Q: The target is interleukin-4 from microbats (Microchiroptera), with this sequence: MHLTSQLIPVLVCLLACTSNFIHGHKLILQEIIKTLNFRTVPKDWCMELTVADVLTAPKNTTENEVFCRATMVLRQIYKHHTCLNSRSLKKLDRNLSSMANMTNCPVNKDNMTTLKNFLERLKSIMQEKYAKS

The starting minibinder is: GIEKILKEFIKEIRKAFSGFIKKIKEDNELMEDDDDEEENAIFFQFIFGKAAQKLVPILLKYTIKILKEENQ

The predicted pose of the binder on its target:
């Protein structure tokens, strides 16, 4: 009696907190899109940088894999190039990584694309997820 | 008994949250000193909701088990 009477109020509080996940998910996507619209447009020469084409994924790719692979590409860029606002990229990295339950996912480098194409495709994917949330 | 149920509960919690705290610490290290307070609140609100989502089914499962044991 005593133990379950203590657990039930905790369960009720946790259930109330799960509604924050759905709202928070939408807010995180909105922040990602805002960053991609405003603060990550690089100089013309930077848009020609070659990055791994991780967003042209087959239909069996999970959401966790999309977010994780995107973070890995972004980390390679801001570690090695100064043409992008590193503050904006770190902010984008944190928001994308928070959407994934995994870290340090493998990145297939067999196919390459431009940074411009990568950012445009990332934005398109995030806009689609936002509309469906 | 209850002791066995609680040991299983703790084990399942540890398994479900393995790596979760480490990932949150890694994500939090990407914060800048001048990050705005609203953006940080959005981030932690989302993280708190994720933790709750992981915990709810486990807590429900073991609350039912404890209730059954207490009614024997």
């Amino acid at each position: 009696m005593h133990l379950t009477s203590q657990l039930i109020p905790v369960l009720v509080c946790l259930l109330a907190c799960t509604s924050n996940f759905i709202h928070g998910h939408k807010l995180i996507l909105q922040e990602i899109i805002k960053t991609l619209n405003f603060r990550t447009v690089p100089k013309d020469w930077c848009m020609e940088l070659t990055v791994a084409d991780v967003l042209t994924a087959p239909k069996n790719t999970t959401e966790n894999e999309v977010f994780c692979r995107a973070t890995m590409v972004l980390r390679q860029i801001y570690k090695h190039h100064t043409c992008l606002n590193s503050r904006s990229l770190k902010k984008l990295d944190r928001n994308l990584s928070s959407m994934a339950n995994m870290t340090n996912c493998p990145v297939n480098k067999d196919n390459m694309t431009t940074l411009k194409n990568f950012l445009e495709r990332l934005k398109s994917i995030m806009q689609e997820k936002y509309a469906k949330s | 008994g209850i002791e066995k149920i609680l040991k299983e509960f703790i084990k399942e919690i540890r398994k479900a949250f393995s790596g979760f705290i480490k990932k949150i610490k890694e994500d939090n290290e990407l914060m800048e000193d001048d990050d705005d307070e609203e953006e940080n609140a959005i981030f932690f609100q989302f993280i708190f909701g994720k933790a709750a989502q992981k915990l709810v089914p486990i807590l429900l499962k073991y609350t039912i088990k404890i209730l059954k044991e207490e009614n024997q």

A: Every structure and every effect on binding here is a computed prediction, not a measurement.

Q: How does the design with V56W and I66K, both in the binder's second helix, stack up against the starting sequence?

A: Behind it in predicted binding. V56 originally rests against target L14 and L15, and I66 against target L3 and T4. The variant cannot be placed reliably, so its contacts are unknown. A bulky ring or a charge may suit these largely nonpolar spots poorly. The start remains the parent sequence.

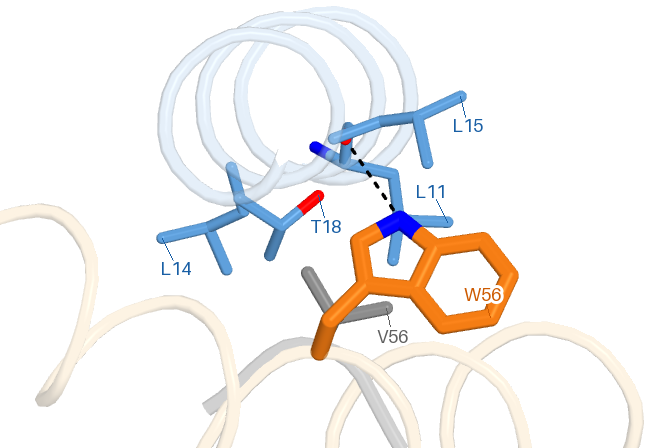
V56W beside target L11, L14, L15 and T18, with the old side chain gray, the new one orange and target residues blue. These views use one predicted model apiece and draw its polar contacts as dashes; a bond that most other predictions lack is treated as absent in the text.

Q: With L60F, in the same helix, does the binder become less sticky?

A: No, it is predicted to be about equally sticky. Leucine and phenylalanine both touch target L11, and the larger ring finds no additional partner. The edit is not kept.

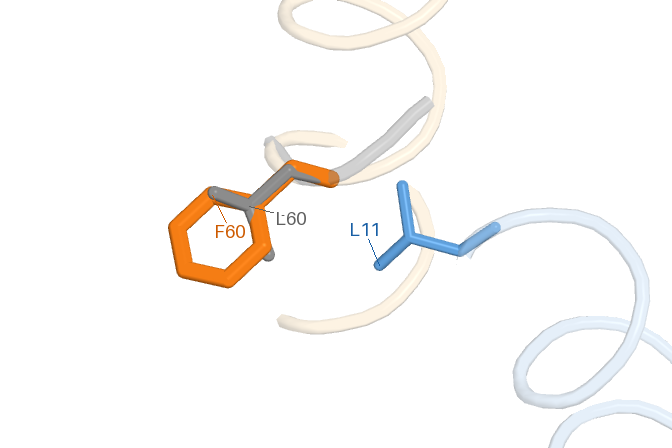
L60F beside target L11.

Q: Do E39Q and Q53L, both in the second helix, enhance affinity?

A: Yes, predicted affinity is enhanced. Binder E39 forms a salt bridge with target K91 but lies near the negative target E31. Neutral Q39 gives up the bridge and rests against E31, plausibly relieving repulsion. Binder L53 keeps the contact with target F21 and adds T18, offering a nonpolar surface to the aromatic ring. Either edit could be responsible, and both enter the parent sequence.

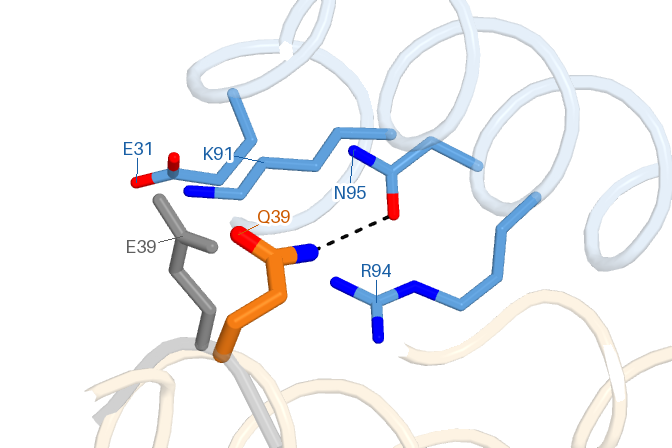
E39Q among target E31, K91, R94 and N95.

Q: Does I66L, late in the second helix, cost affinity?

A: No, modelled affinity is preserved. Isoleucine touches target L3 and T4, while leucine reaches only L3, suggesting that this contact with T4 matters little. The parent sequence keeps I66.

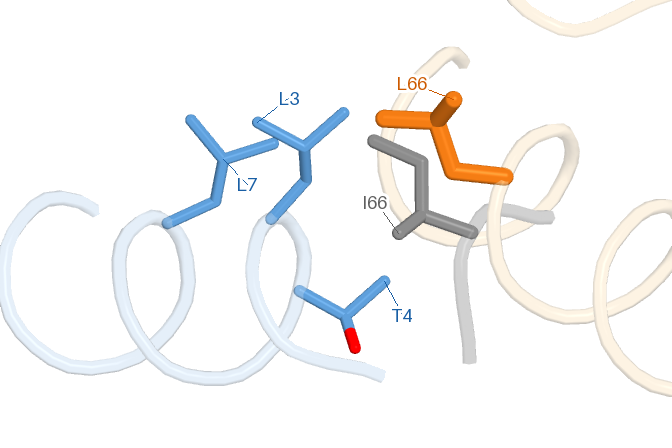
I66L near target L3, T4 and L7.

Q: How does E70M, near the binder's C-terminus, compare with the parent sequence?

A: Far behind it in predicted binding. In the parent sequence, E70 hydrogen-bonds to target H2, T4 and the backbone of L3. Methionine finds no stable partner, and binder L6, L55 and V56 lose contacts with target L3, L14 and L15, respectively, though Q39 and Q45 gain contacts elsewhere. A polar side chain may help seat this end of the helix. E70 stays.

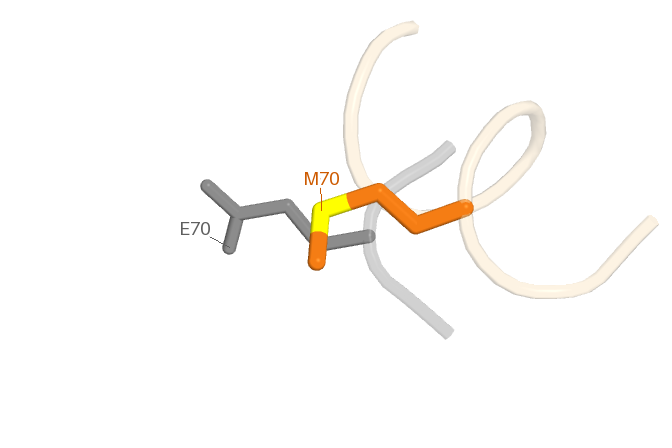
E70M, with the old binder laid onto the new pose and no target residue close enough to draw.

Q: Does F46L, in the second helix, make the binder less sticky?

A: No, its computed grip is about the same. F46 nestles among target F21, G24, H25, I28, S98 and M99. Leucine keeps all but G24 and M99, and binder K50 gains a hydrogen bond to the backbone of target A100. A smaller hydrophobic residue seems adequate, but the edit is not adopted.

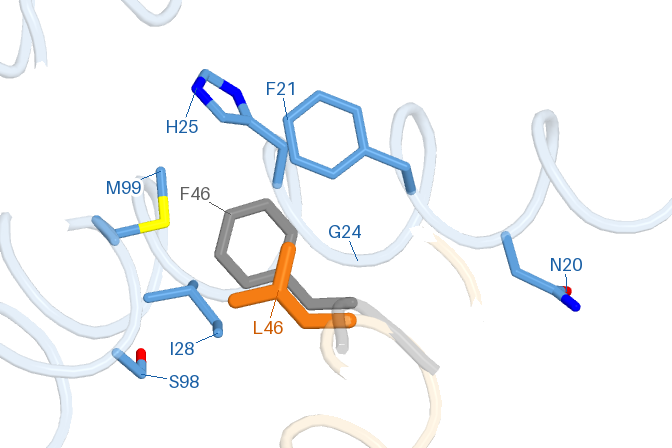
F46L among target F21, G24, H25, I28, S98 and M99.

Q: Does T63M, farther along that helix, enhance affinity?

A: Yes, the prediction is for tighter binding. Threonine only grazes target T4, L7 and I8, whereas methionine settles against L7, I8 and L11. Its long, flexible, nonpolar side chain probably reaches a hydrophobic patch that threonine cannot cover. Binder N28 also gains a hydrogen bond to target R94. T63M joins the parent sequence.

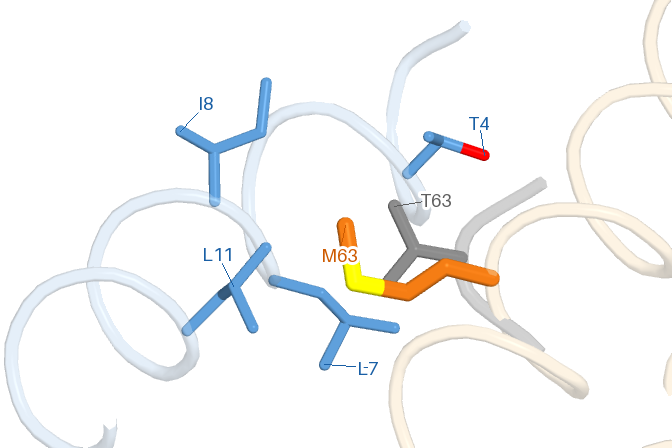
T63M beside target T4, L7, I8 and L11.

Q: With E32D in the binder's loop and L55K in its second helix, is affinity lost?

A: Yes, predicted affinity falls sharply. The shorter D32 loses the salt bridge from E32 to target K90, and K55 loses the hydrophobic contact from L55 to target L14. Neither finds a steady replacement, and the binder shifts on the target. Reduced reach, a charge facing a nonpolar surface, or both could be the cause. Neither edit is kept.

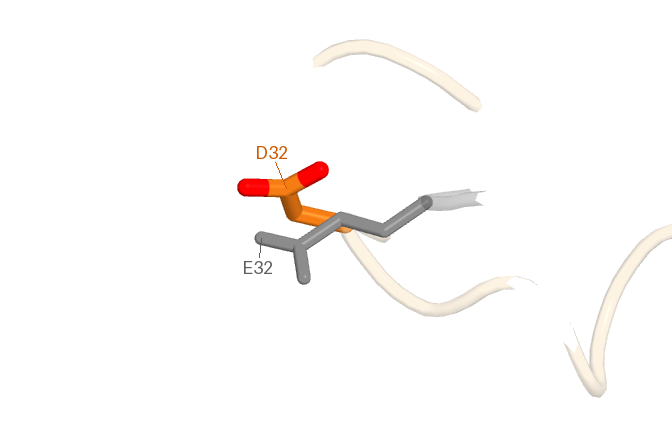
E32D, with the old binder superimposed on the new pose and no target residue near enough to show.

Q: How do Q45S and F46L, neighbors in the second helix, stack up together?

A: Roughly level with the parent sequence in predicted binding. Q45 lies against target N20, while S45 hydrogen-bonds to that residue's backbone. L46 again gives up target G24 and M99 but holds the rest of its pocket. Both smaller side chains appear tolerated, and neither is carried forward.

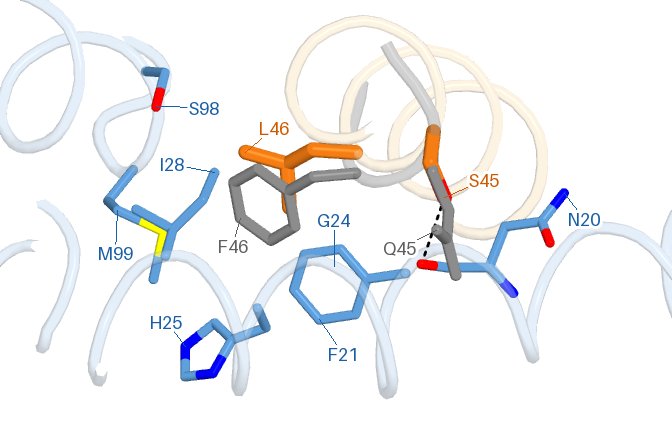
Q45S and F46L near target N20, F21, G24, H25, I28, S98 and M99.

Q: With Q45N alone, does the binder become less sticky?

A: No, it is expected to stick about as well. The shorter amide only brushes target N20, so the closer contact made by glutamine seems dispensable. The parent sequence is unchanged.

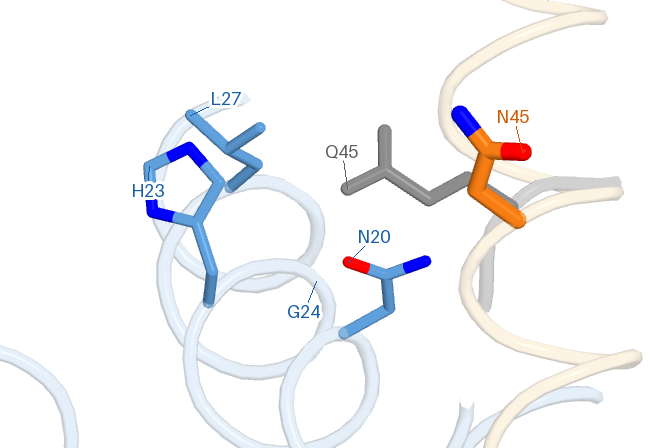
Q45N near target N20, H23, G24 and L27.

Q: Do D27Q in the first helix and L55V in the second enhance affinity?

A: No, predicted affinity is diminished. Q27 keeps the hydrogen bond to target S97 and adds contacts with R94 and S98, but loses aspartate's salt bridge to target R75. V55 still touches target L14, while binder K23 loses contacts with target S97, N101 and M102. The missing charge may matter, though the two edits cannot be separated. Both are dropped.

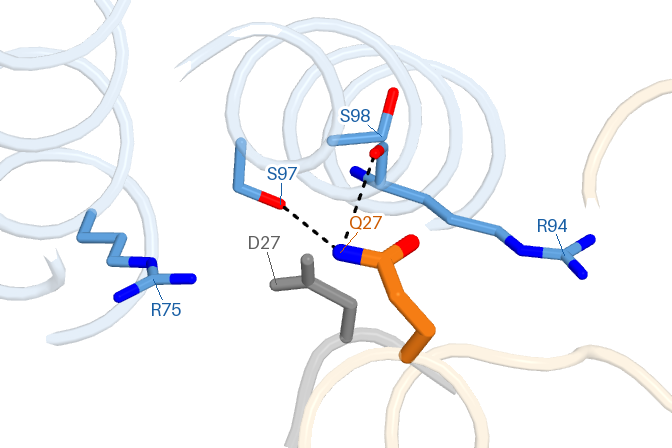
D27Q among target R75, R94, S97 and S98.

Q: Does the design with L30V in the loop and L59A in the second helix lose affinity?

A: Yes, the computed loss is large. L30 lies against target D93 and R94, whereas V30 just skims K90. L59 covers target V10 and L11, whereas A59 hardly reaches L11 and L14. Shortening both side chains probably loosens the packing in two separate regions. The parent sequence keeps both leucines.

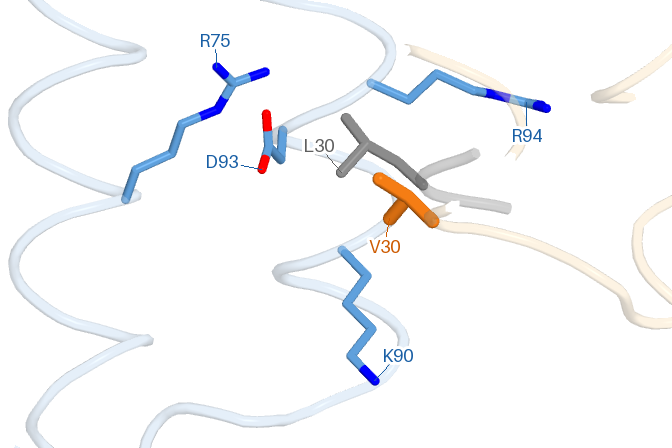
L30V near target R75, K90, D93 and R94.

Q: Where does the combination of D27S and L59V stand against the parent sequence?

A: Behind it in modelled binding. S27 touches target R94 but lacks aspartate's bridge to R75 and hydrogen bond to S97. V59 keeps target L11 and trades V10 for L14. Binder K23 again loses contacts. Lost charge or shorter hydrophobic reach could each contribute, and neither edit is retained.

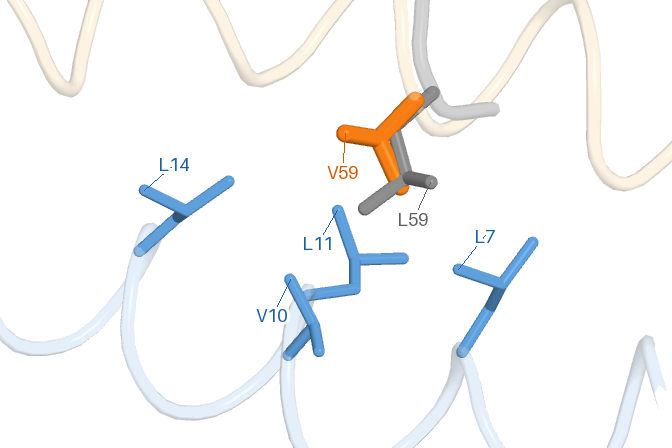
L59V beside target L7, V10, L11 and L14.

Q: With L60Y and M63Y in the second helix, does the binder become less sticky?

A: Yes, it is predicted to be less sticky. Y60 has only a glancing contact with target L11, where leucine sits snugly. Y63 retains methionine's partners, target L7, I8 and L11, and adds T4. Rigid rings with polar tips may fit this greasy surface poorly, though neither can be blamed alone. L60 and M63 stay.

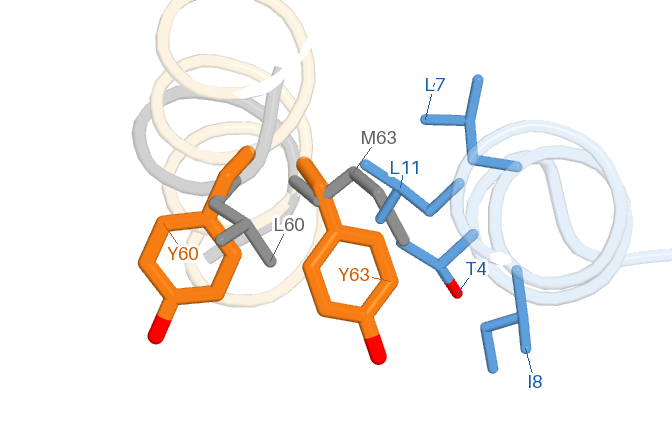
L60Y and M63Y beside target T4, L7, I8 and L11.

Q: Do F43Y and Q45N, early in the second helix, enhance affinity?

A: Yes, modelled affinity is enhanced. Y43 lies against target R94 and S98 just as phenylalanine does, and N45 loosens the contact with target N20. Since Q45N alone makes little difference, tyrosine is the likelier contributor, by itself or through the pairing, but its own contacts do not explain the gain. Elsewhere, binder E26 picks up target R75 and T103, while binder K23 loses some contacts. Both edits enter the parent sequence.

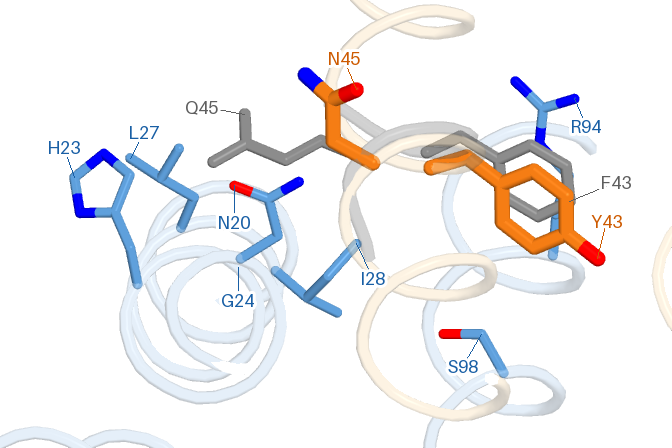
F43Y and Q45N with target N20, H23, G24, L27, I28, R94 and S98.

Q: Do L53H and E70Q, both in the second helix, cost affinity?

A: No, predicted affinity is preserved. H53 keeps target F21 but loses T18. Q70 gives up glutamate's hydrogen bonds and only brushes target H2 and L3. New links from binder D35 to target R87 and binder K54 to target N101 may compensate. Lost hydrogen bonds therefore seem an incomplete explanation for the E70M result, and staying polar may count too. Neither edit is adopted.

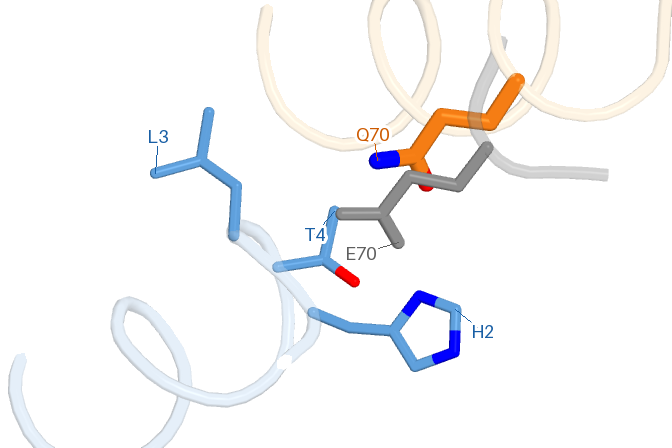
E70Q near target H2, L3 and T4.

Q: How does D27I, in the first helix, stack up against the parent sequence?

A: Far behind it in predicted binding. Aspartate touches target S97 and S98 and hydrogen-bonds to S97. Isoleucine touches R94 and S98 but cannot form that bond. Binder E26 and E29 also lose their links to target R75, and binder N28 its hydrogen bond to target R94. A nonpolar residue here probably unsettles the surrounding polar network. D27 stays.

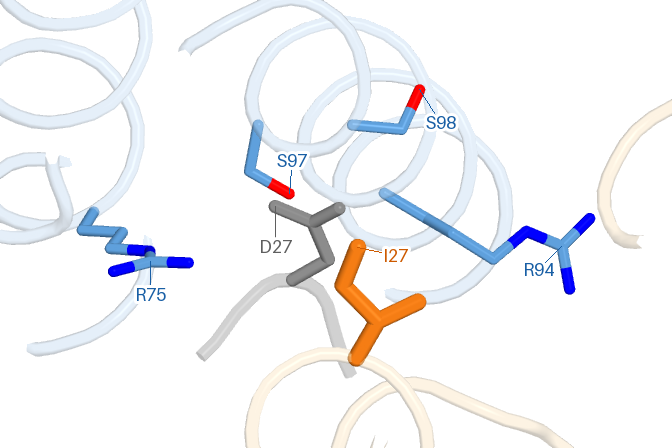
D27I among target R75, R94, S97 and S98.

Q: Which design is best overall?

A: The one carrying E39Q, F43Y, Q45N, Q53L and T63M, which is predicted to bind far better than the start, with a confidently modelled interface. Its sequence is: GIEKILKEFIKEIRKAFSGFIKKIKEDNELMEDDDDEEQNAIYFNFIFGKAALKLVPILLKYMIKILKEENQ

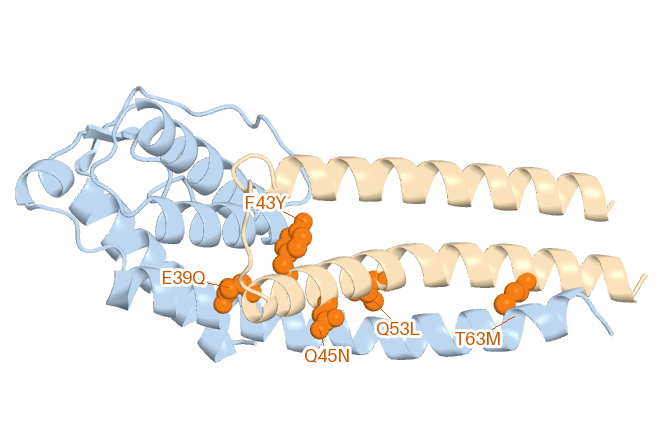
The whole final complex, with the target pale blue, the binder pale orange and side chains that differ from the start as orange spheres.

Q: What does this target want from a binder?

A: The predictions favor a hydrophobic face along the target helix from L3 to F21, supplied by binder L53, L55, V56, L59, L60 and M63. Methionine at 63 has the clearest individual support. Binder positions 46 and 60 accept leucine or phenylalanine, 66 accepts leucine or isoleucine, and 45 tolerates several polar residues.

Around target R75, R94, S97 and S98, they favor a polar network that includes binder D27, with L30 and Y43 packing alongside. Every design replacing that aspartate fares worse. They also lean toward a polar residue at binder position 70 and a neutral one at 39, opposite target E31, although Q39 and L53 are supported only as a pair.

They argue against nonpolar replacements at binder positions 27 and 70. Less certainly, because the evidence comes from paired edits, they discourage shortening L30, E32 or L59, and placing lysine, tryptophan or tyrosine along the hydrophobic face from 55 to 66.